# Mutating a minibinder against a DUF3102 domain-containing protein

The target is a DUF3102 domain-containing protein.

Target sequence: MNELQLSNDLTTIETEIKSYQNIAGQSIFEIGRRLKHVKENDLAHGEFGKWLSKINMSRSTARRFIKVADSPELNSPSMANLGTSILYEIATLPEEEREKEHLTSSGEKKTPDEMTQRELQDLKKQLKQRDAFIGCGLFYLQHVKTLYFRKF

Starting binder sequence: GMTDLEILREMFFAYRAENDNGESLDDLLDRFLDEVSQYGLMEVDPADADALYEEQMAEWKAAQ

Predicted complex (target, then binder):
């Protein structure tokens, strides 16, 4: 069997696509887990960035994969087709907010897995306003933001 | 006005002054960029994030 013929049955094709979506979702986490392993154990001997270039991966892409892999609860069938960008946005939400419904600016109630990237960014701004007085880290961000707006 | 990379550099400078916990520069940059995303402070082009990594690591190496 040197060449596989695709089915003409839509139910079979739907099942196959769902199976590949699950594999794609799992692959995001297995990539992130491996990148994390290389970085945390210094397997590139201080040359992590150079090693990433060797495998044609930018440093920013690797960071996002690693952040997603730190949240293994996001590796589920219901989230398998969201992609790295959406999973990263969800992984940077506080854990308690990831499964709740939130009111979007359009007036719709959505869970984060139903949101666009823009809606997720808007949610983060709402949560920041709610948590504005938590610790020194947030205080420095408000100072930098003030400087940013003064220059515009 | 300022470029996005220039804005990121100023934000990282302020962040580092108050948030350096003794981790490696690489880990501090990761944490900074993840916090910028977490709080929606600005949209960061991946090319600008990569440029920040490169310039900060080069400056650190030159200071050794």
């Amino acid at each position: 069997m040197n060449e596989l013929q695709l089915s003409n049955d839509l139910t079979t094709i739907e099942t196959e696509i769902k199976s590949y979506q699950n594999i794609a979702g799992q692959s995001i986490f297995e990539i992130g887990r491996r990148l994390k392993h290389v970085k945390e154990n210094d397997l590139a001997h201080g040359e992590f960035g150079k090693w990433l270039s060797k495998i044609n991966m930018s440093r920013s892409t690797a960071r996002r994969f690693i952040k997603v892999a730190d949240s293994p609860e996001l590796n589920s069938p219901s989230m398998a087709n969201l992609g790295t960008s959406i999973l990263y946005e969800i992984a940077t939400l506080p854990e308690e907010e990831r499964e709740k419904e939130h009111l979007t600016s359009s007036g719709e109630k959505k869970t984060p897995d139903e949101m666009t990237q823009r809606e997720l960014q808007d949610l983060k701004k709402q949560l920041k306003q709610r948590d504005a007085f938590i610790g020194c880290g947030l205080f420095y961000l408000q100072h930098v933001k003030t400087l940013y707006f003064r220059k515009f | 006005g300022m470029t996005d990379l220039e804005i990121l550099r100023e934000m990282f400078f302020a962040y580092r002054a108050e948030n350096d916990n003794g981790e490696s520069l690489d880990d501090l940059l990761d944490r900074f960029l993840d916090e910028v995303s977490q709080y929606g402070l600005m949209e960061v082009d991946p090319a600008d994030a990569d440029a920040l990594y490169e310039e900060q690591m080069a400056e650190w190496k030159a200071a050794q």

All structures and binding effects described here are predicted by computation, not measured.

## Mutant 1

What happens when the starting binder has serine in place of Asp34, on helix 2, and histidine in place of Asp50, on helix 3?

Prediction: Predicted affinity falls, and the starting sequence remains the working design, the one on which the next mutant is built. Two negative charges are removed, but neither binder can be placed reliably on the target, so the loss cannot be traced to a contact or to either mutation.

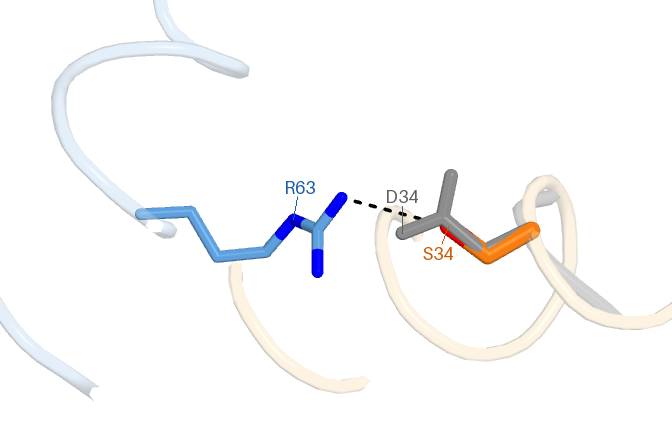
Serine (orange) in place of Asp34 (gray) beside target Arg63 (blue), with the old binder overlaid on the new pose. Each close-up shows one of several predicted models, with close polar atoms joined by dashes; the description keeps to bonds found in a majority of the models.

## Mutant 2

How does the binder fare with isoleucine in place of Ala49, on helix 3?

Prediction: The mutation is predicted to weaken binding and is dropped. Isoleucine is bulkier and less suited to a helix than alanine, which might matter, but neither version has a dependable pose to interpret.

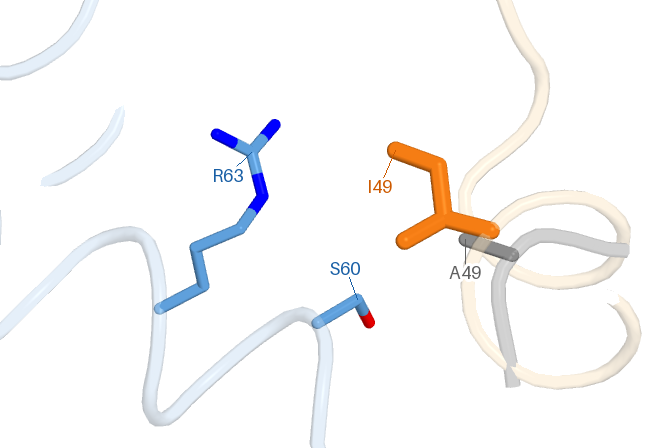
Isoleucine in place of Ala49, with target Ser60 and Arg63.

## Mutant 3

What follows from glutamate in place of Ala14, on binder helix 1, together with isoleucine in place of Leu33, on helix 2?

Prediction: The predicted effect is negative, so neither is kept. One mutation adds a charge and the other moves a side-chain branch closer to the backbone. With the binder's placement still uncertain, contacts offer no explanation.

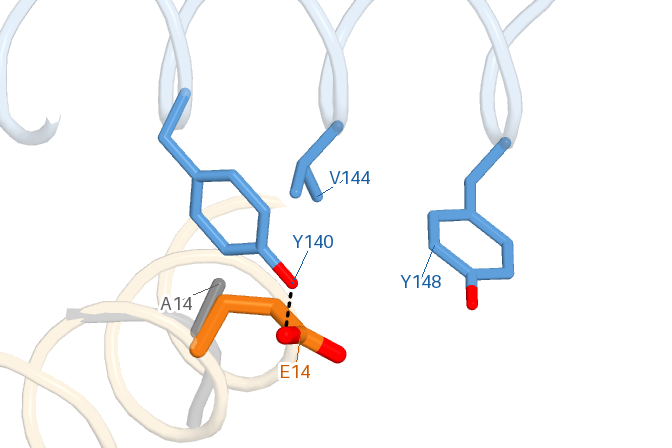
Glutamate in place of Ala14, with target Tyr140, Val144 and Tyr148 and the old binder overlaid on the new pose.

## Mutant 4

What does arginine in place of Met2 do in the binder's N-terminal loop?

Prediction: Predicted affinity rises sharply, and this becomes the working design. The binder now adopts a defined pose, yet Arg2 makes no lasting contact with the target. The benefit of exchanging a hydrophobic side chain for a positive one may therefore be indirect.

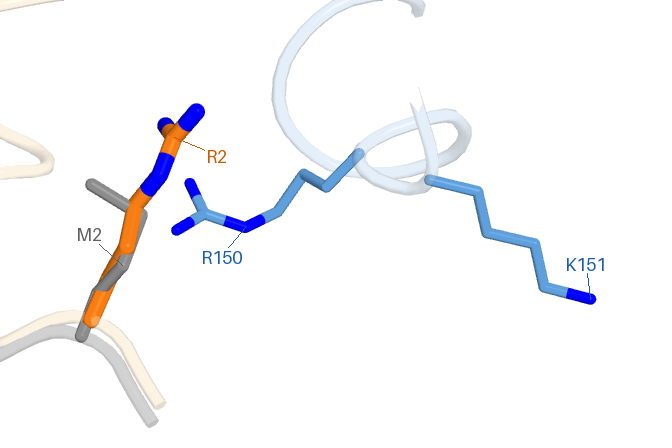
Arginine in place of Met2, with target Arg150 and Lys151.

## Mutant 5

Glutamate in place of Asp30 lengthens an acidic side chain on binder helix 2 by one carbon. What is the effect?

Prediction: This is predicted to weaken binding greatly, and Asp30 stays. In the working design, the aspartate forms salt bridges with target Lys39 and Arg59 and rests against target Arg63. With glutamate, the binder has no reliable pose. Since the charge is unchanged, the exact reach of the carboxylate probably matters among these basic residues.

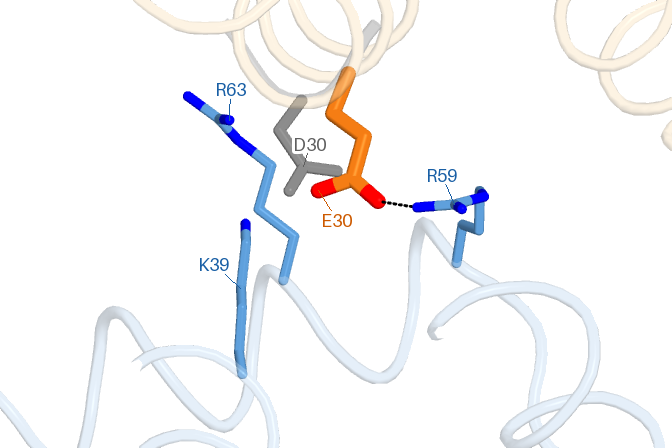
Glutamate in place of Asp30, with target Lys39, Arg59 and Arg63.

## Mutant 6

How does leucine in place of Glu18, on binder helix 1, affect binding?

Prediction: Predicted affinity falls, and Glu18 is retained. The glutamate only grazes target Gln142, whereas leucine lies against target Tyr140. A hydrophobic side chain suits an aromatic neighbor, so these contacts do not explain the loss. Gaining a contact need not improve a design.

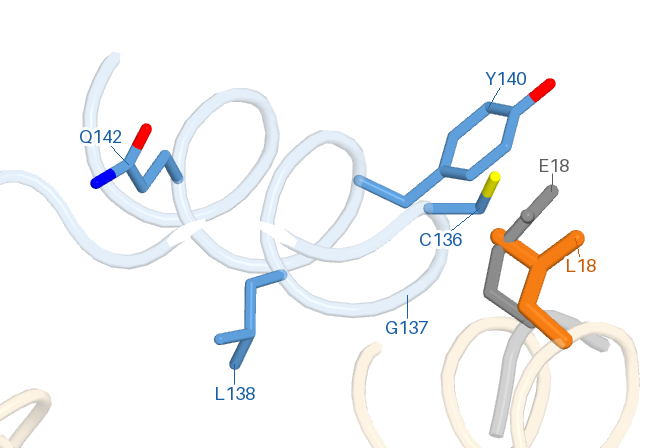
Leucine in place of Glu18, with target Cys136, Gly137, Leu138, Tyr140 and Gln142.

## Mutant 7

Asparagine in place of Asp34 removes a charge from binder helix 2 while keeping a similar shape. What happens?

Prediction: Predicted affinity is essentially unchanged, and the working design keeps Asp34. Both side chains sit against target Arg63 and Lys67 and hydrogen-bond to target Tyr88. The salt bridge to Arg63 becomes a hydrogen bond, and binder Asp50 gains a hydrogen bond to target Ser58. The charge appears dispensable here, perhaps because these polar contacts compensate.

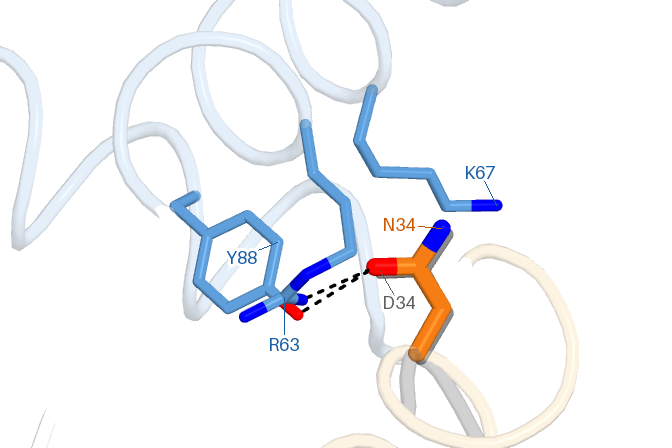
Asparagine in place of Asp34, with target Arg63, Lys67 and Tyr88.

## Mutant 8

What if binder helix 2 carries proline in place of Asp30 and isoleucine in place of Leu33?

Prediction: The predicted effect is strongly negative, and both mutations are discarded. Asp30 pairs with target Lys39 and Arg59, and both original residues touch target Arg63; the mutant cannot be placed with any certainty. Proline removes the carboxylate and tends to break helices, making it a plausible cause, but its effect is not separated from that of isoleucine.

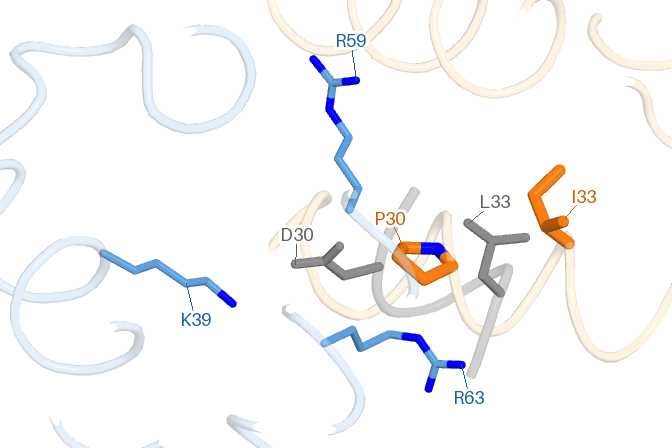
Proline in place of Asp30 and isoleucine in place of Leu33, with target Lys39, Arg59 and Arg63.

## Mutant 9

Farther along binder helix 2, what comes of asparagine in place of Ser37 and arginine in place of Gln38?

Prediction: The pair is predicted to strengthen binding, and both enter the working design. Ser37 touches target Tyr88 and hydrogen-bonds to target Lys124. Asn37 keeps those partners, settles against target Thr92 and adds hydrogen bonds to target Glu89 and Thr92. Arg38 preserves the glutamine's contact with Thr92 and extends to target Pro94. Elsewhere, binder Glu43 gains a salt bridge to target Arg118.

The longer side chains seem to cover this patch more fully, with an amide able to both donate and accept hydrogen bonds. Neither mutation can be credited alone.

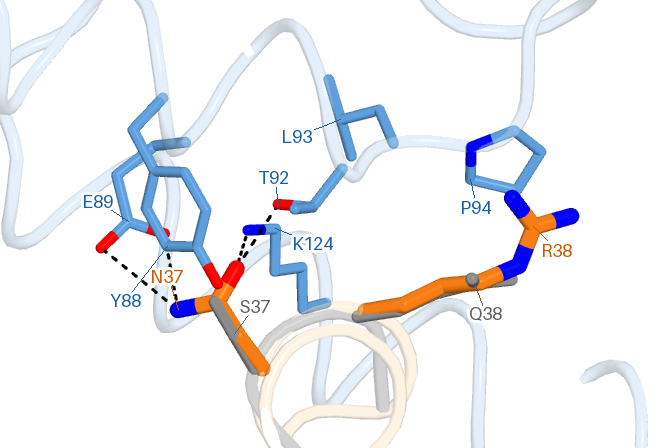
Asparagine in place of Ser37 and arginine in place of Gln38, with target Tyr88, Glu89, Thr92, Pro94 and Lys124.

## Mutant 10

What is the effect of glutamate in place of Asp26, on binder helix 2?

Prediction: Predicted affinity rises, and Glu26 is carried forward. Asp26 forms salt bridges with target Lys39 and Arg59, while Glu26 bridges only to Arg59. Binder Asp30 also gives up its own bridge to Arg59. The longer side chain may let the two acids divide their basic partners with better geometry. The same exchange is costly at position 30, so the preferred length depends on the site.

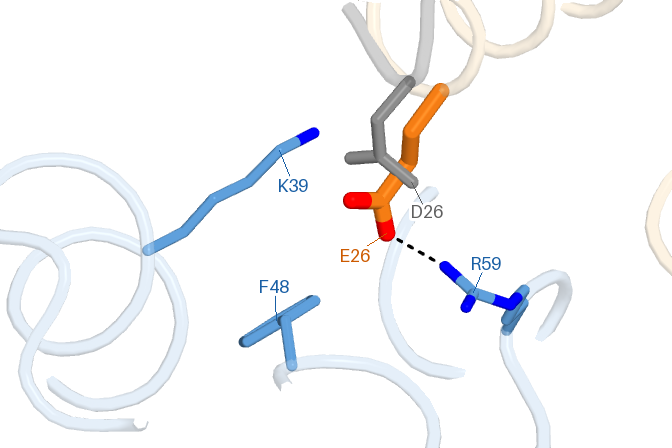
Glutamate in place of Asp26, with target Lys39, Phe48 and Arg59.

## Mutant 11

How does the binder respond to isoleucine in place of Tyr39, on helix 2?

Prediction: Predicted affinity falls steeply, so Tyr39 remains. The tyrosine only brushes target Lys124 and Lys128, yet with isoleucine the whole pose becomes uncertain. Such light contacts do not account for so large a loss. The aromatic ring may support the binder's own structure, or the branched isoleucine may fit the helix poorly.

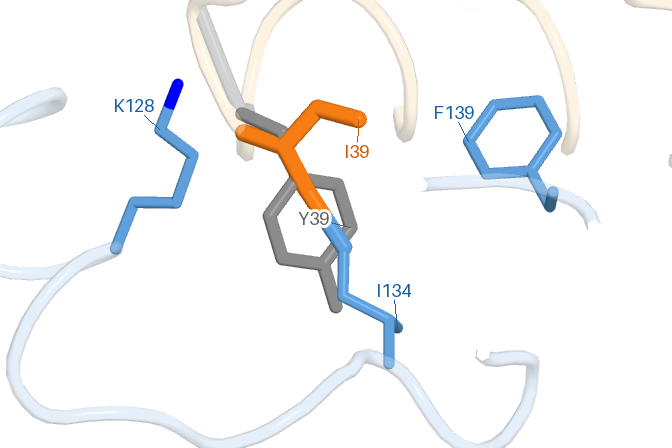
Isoleucine in place of Tyr39, with target Lys128, Ile134 and Phe139.

## Mutant 12

What does phenylalanine in place of Met57 do on binder helix 3?

Prediction: The predicted effect is positive, and Phe57 joins the working design. Methionine scarcely reaches target Arg59, whereas phenylalanine packs against it. Binder Asp50 also gains a hydrogen bond to that arginine's backbone. A broad, rigid ring probably gives the long arginine side chain a better surface to lie on.

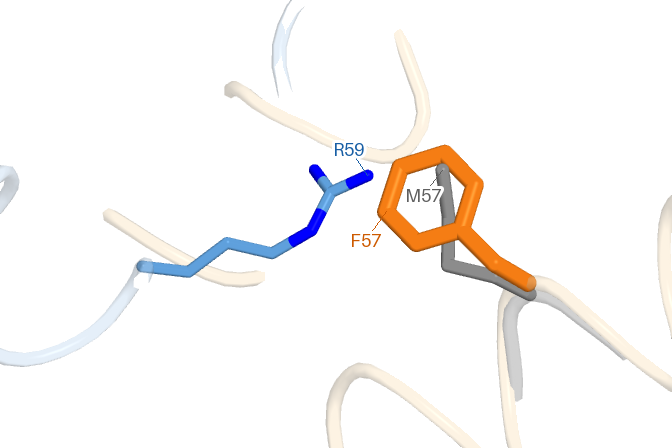
Phenylalanine in place of Met57, with target Arg59.

## Mutant 13

The binder receives arginine in place of Asn21 in a loop, aspartate in place of Glu35 on helix 2, and both alanine in place of Glu54 and glutamate in place of Lys61 on helix 3. What results?

Prediction: Together they are predicted to strengthen binding, and all four are kept. None of these positions holds a steady contact with the target before or after. The pose shifts, however, and binder Glu26 now packs against target Arg59. Redistributed surface charge or altered helix stability could be responsible, but no single mutation can be picked out.

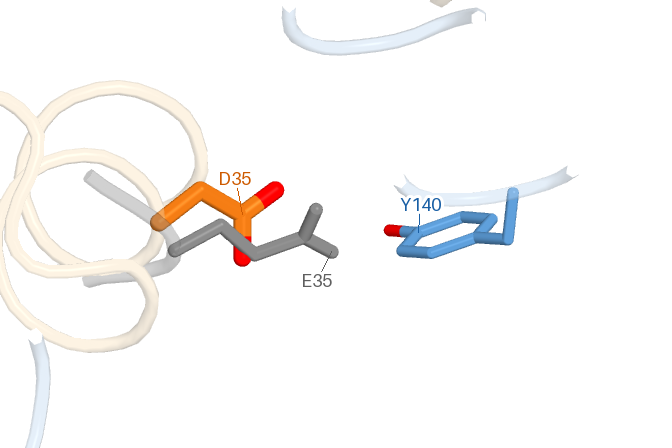
Aspartate in place of Glu35, with target Tyr140.

## Mutant 14

The binder receives methionine in place of Asp34 on helix 2, glutamate in place of Leu41 in a loop, and both tryptophan in place of Tyr53 and glutamine in place of Phe57 on helix 3. What results?

Prediction: Together they are predicted to weaken binding severely, and none is kept. In the working design, Asp34 forms a salt bridge with target Arg63 and a hydrogen bond with target Tyr88, while Leu41 skims target Lys128. Tyr53 lies against target Arg59 and Ser60 and hydrogen-bonds to Arg63, and Phe57 also rests on Arg59.

The mutant has no trustworthy pose. Changing several partners of these two arginines at once may be the cause, though the share of each mutation is unknown.

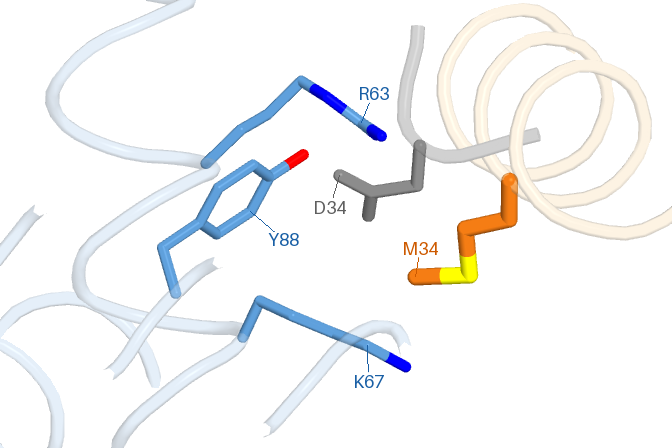
Methionine in place of Asp34, with target Arg63, Lys67 and Tyr88.

## Mutant 15

What happens with methionine in place of Leu33, on binder helix 2?

Prediction: Predicted affinity falls, and Leu33 stays. Both side chains lie against target Arg63, but the pose shifts and binder Glu10 comes into contact with target Tyr148. The contacts give no clear reason for the loss; leucine may simply fit more snugly than the flexible methionine.

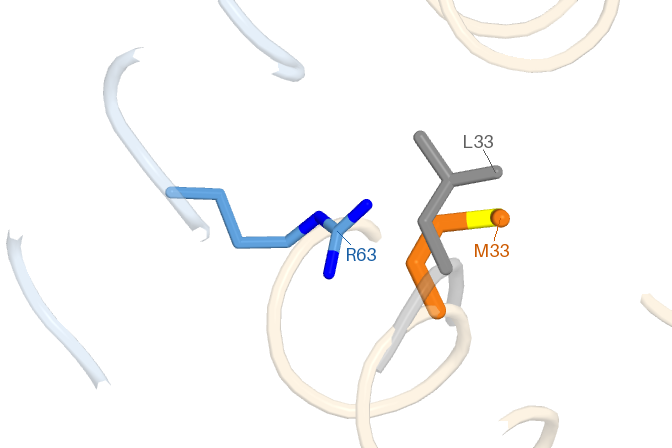
Methionine in place of Leu33, with target Arg63.

## Mutant 16

Glutamate in place of Arg38 reverses a charge on binder helix 2. What is the effect?

Prediction: The predicted effect is negative, and Arg38 is retained. The arginine lies against target Thr92 and Pro94 and hydrogen-bonds to the Thr92 backbone. Glutamate keeps only the packing against Thr92, the pose shifts, and binder Asn37 stops packing against that threonine. Arginine's length and ability to donate hydrogen bonds probably both suit this site.

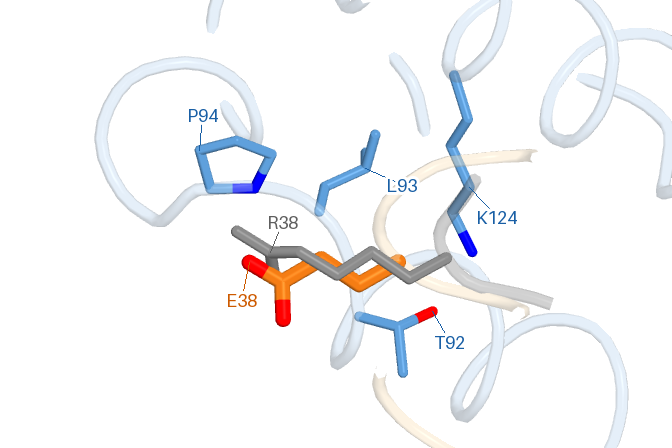
Glutamate in place of Arg38, with target Thr92, Leu93, Pro94 and Lys124.

## The final design

Mutant 13 is the best design overall and is predicted to bind far more strongly than the starting binder. Its new residues are Arg2, Arg21, Glu26, Asp35, Asn37, Arg38, Ala54, Phe57 and Glu61, and its interface is modelled with confidence.

Final binder sequence: GRTDLEILREMFFAYRAENDRGESLEDLLDRFLDDVNRYGLMEVDPADADALYAEQFAEWEAAQ

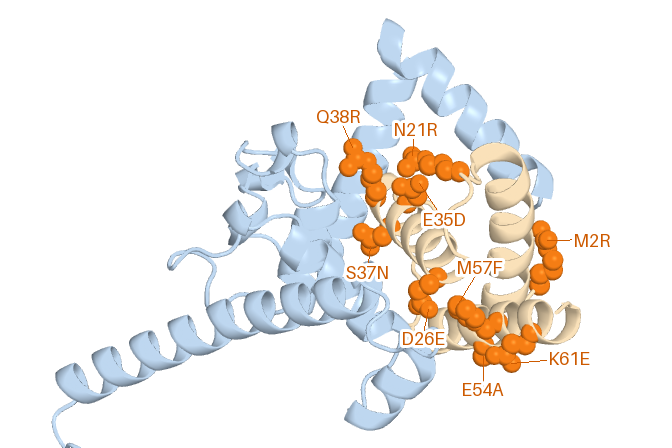
The final complex, with the target pale blue, the binder pale orange and side chains that differ from the start as orange spheres.

## What this target wants from a binder

The predictions favor acidic residues on binder helix 2 facing the target's basic patch of Lys39, Arg59, Arg63 and Lys67. Length matters: glutamate is preferred at binder position 26 and aspartate at 30. Position 34 accepts either aspartate or asparagine, and leucine is favored over methionine at 33.

Farther along that helix, they favor Asn37 and Arg38 together, hydrogen-bonding side chains that between them reach target Tyr88, Glu89, Thr92, Pro94 and Lys124. On helix 3, the favored design sets the aromatic rings of Tyr53 and Phe57 against target Arg59, although only Phe57 is tested alone, while binder Asp50 hydrogen-bonds to target Ser58 and the Ser60 backbone. The predictions also favor keeping binder Tyr39, which meets target Tyr140 in the final model, and binder Arg2, despite its lack of a steady contact.

They argue against lengthening Asp30, putting isoleucine at binder position 39 or 49, leucine at 18 or glutamate at 38. Less specifically, they disfavor the combination that puts proline into helix 2 and the one that replaces several partners of the target's arginines at once.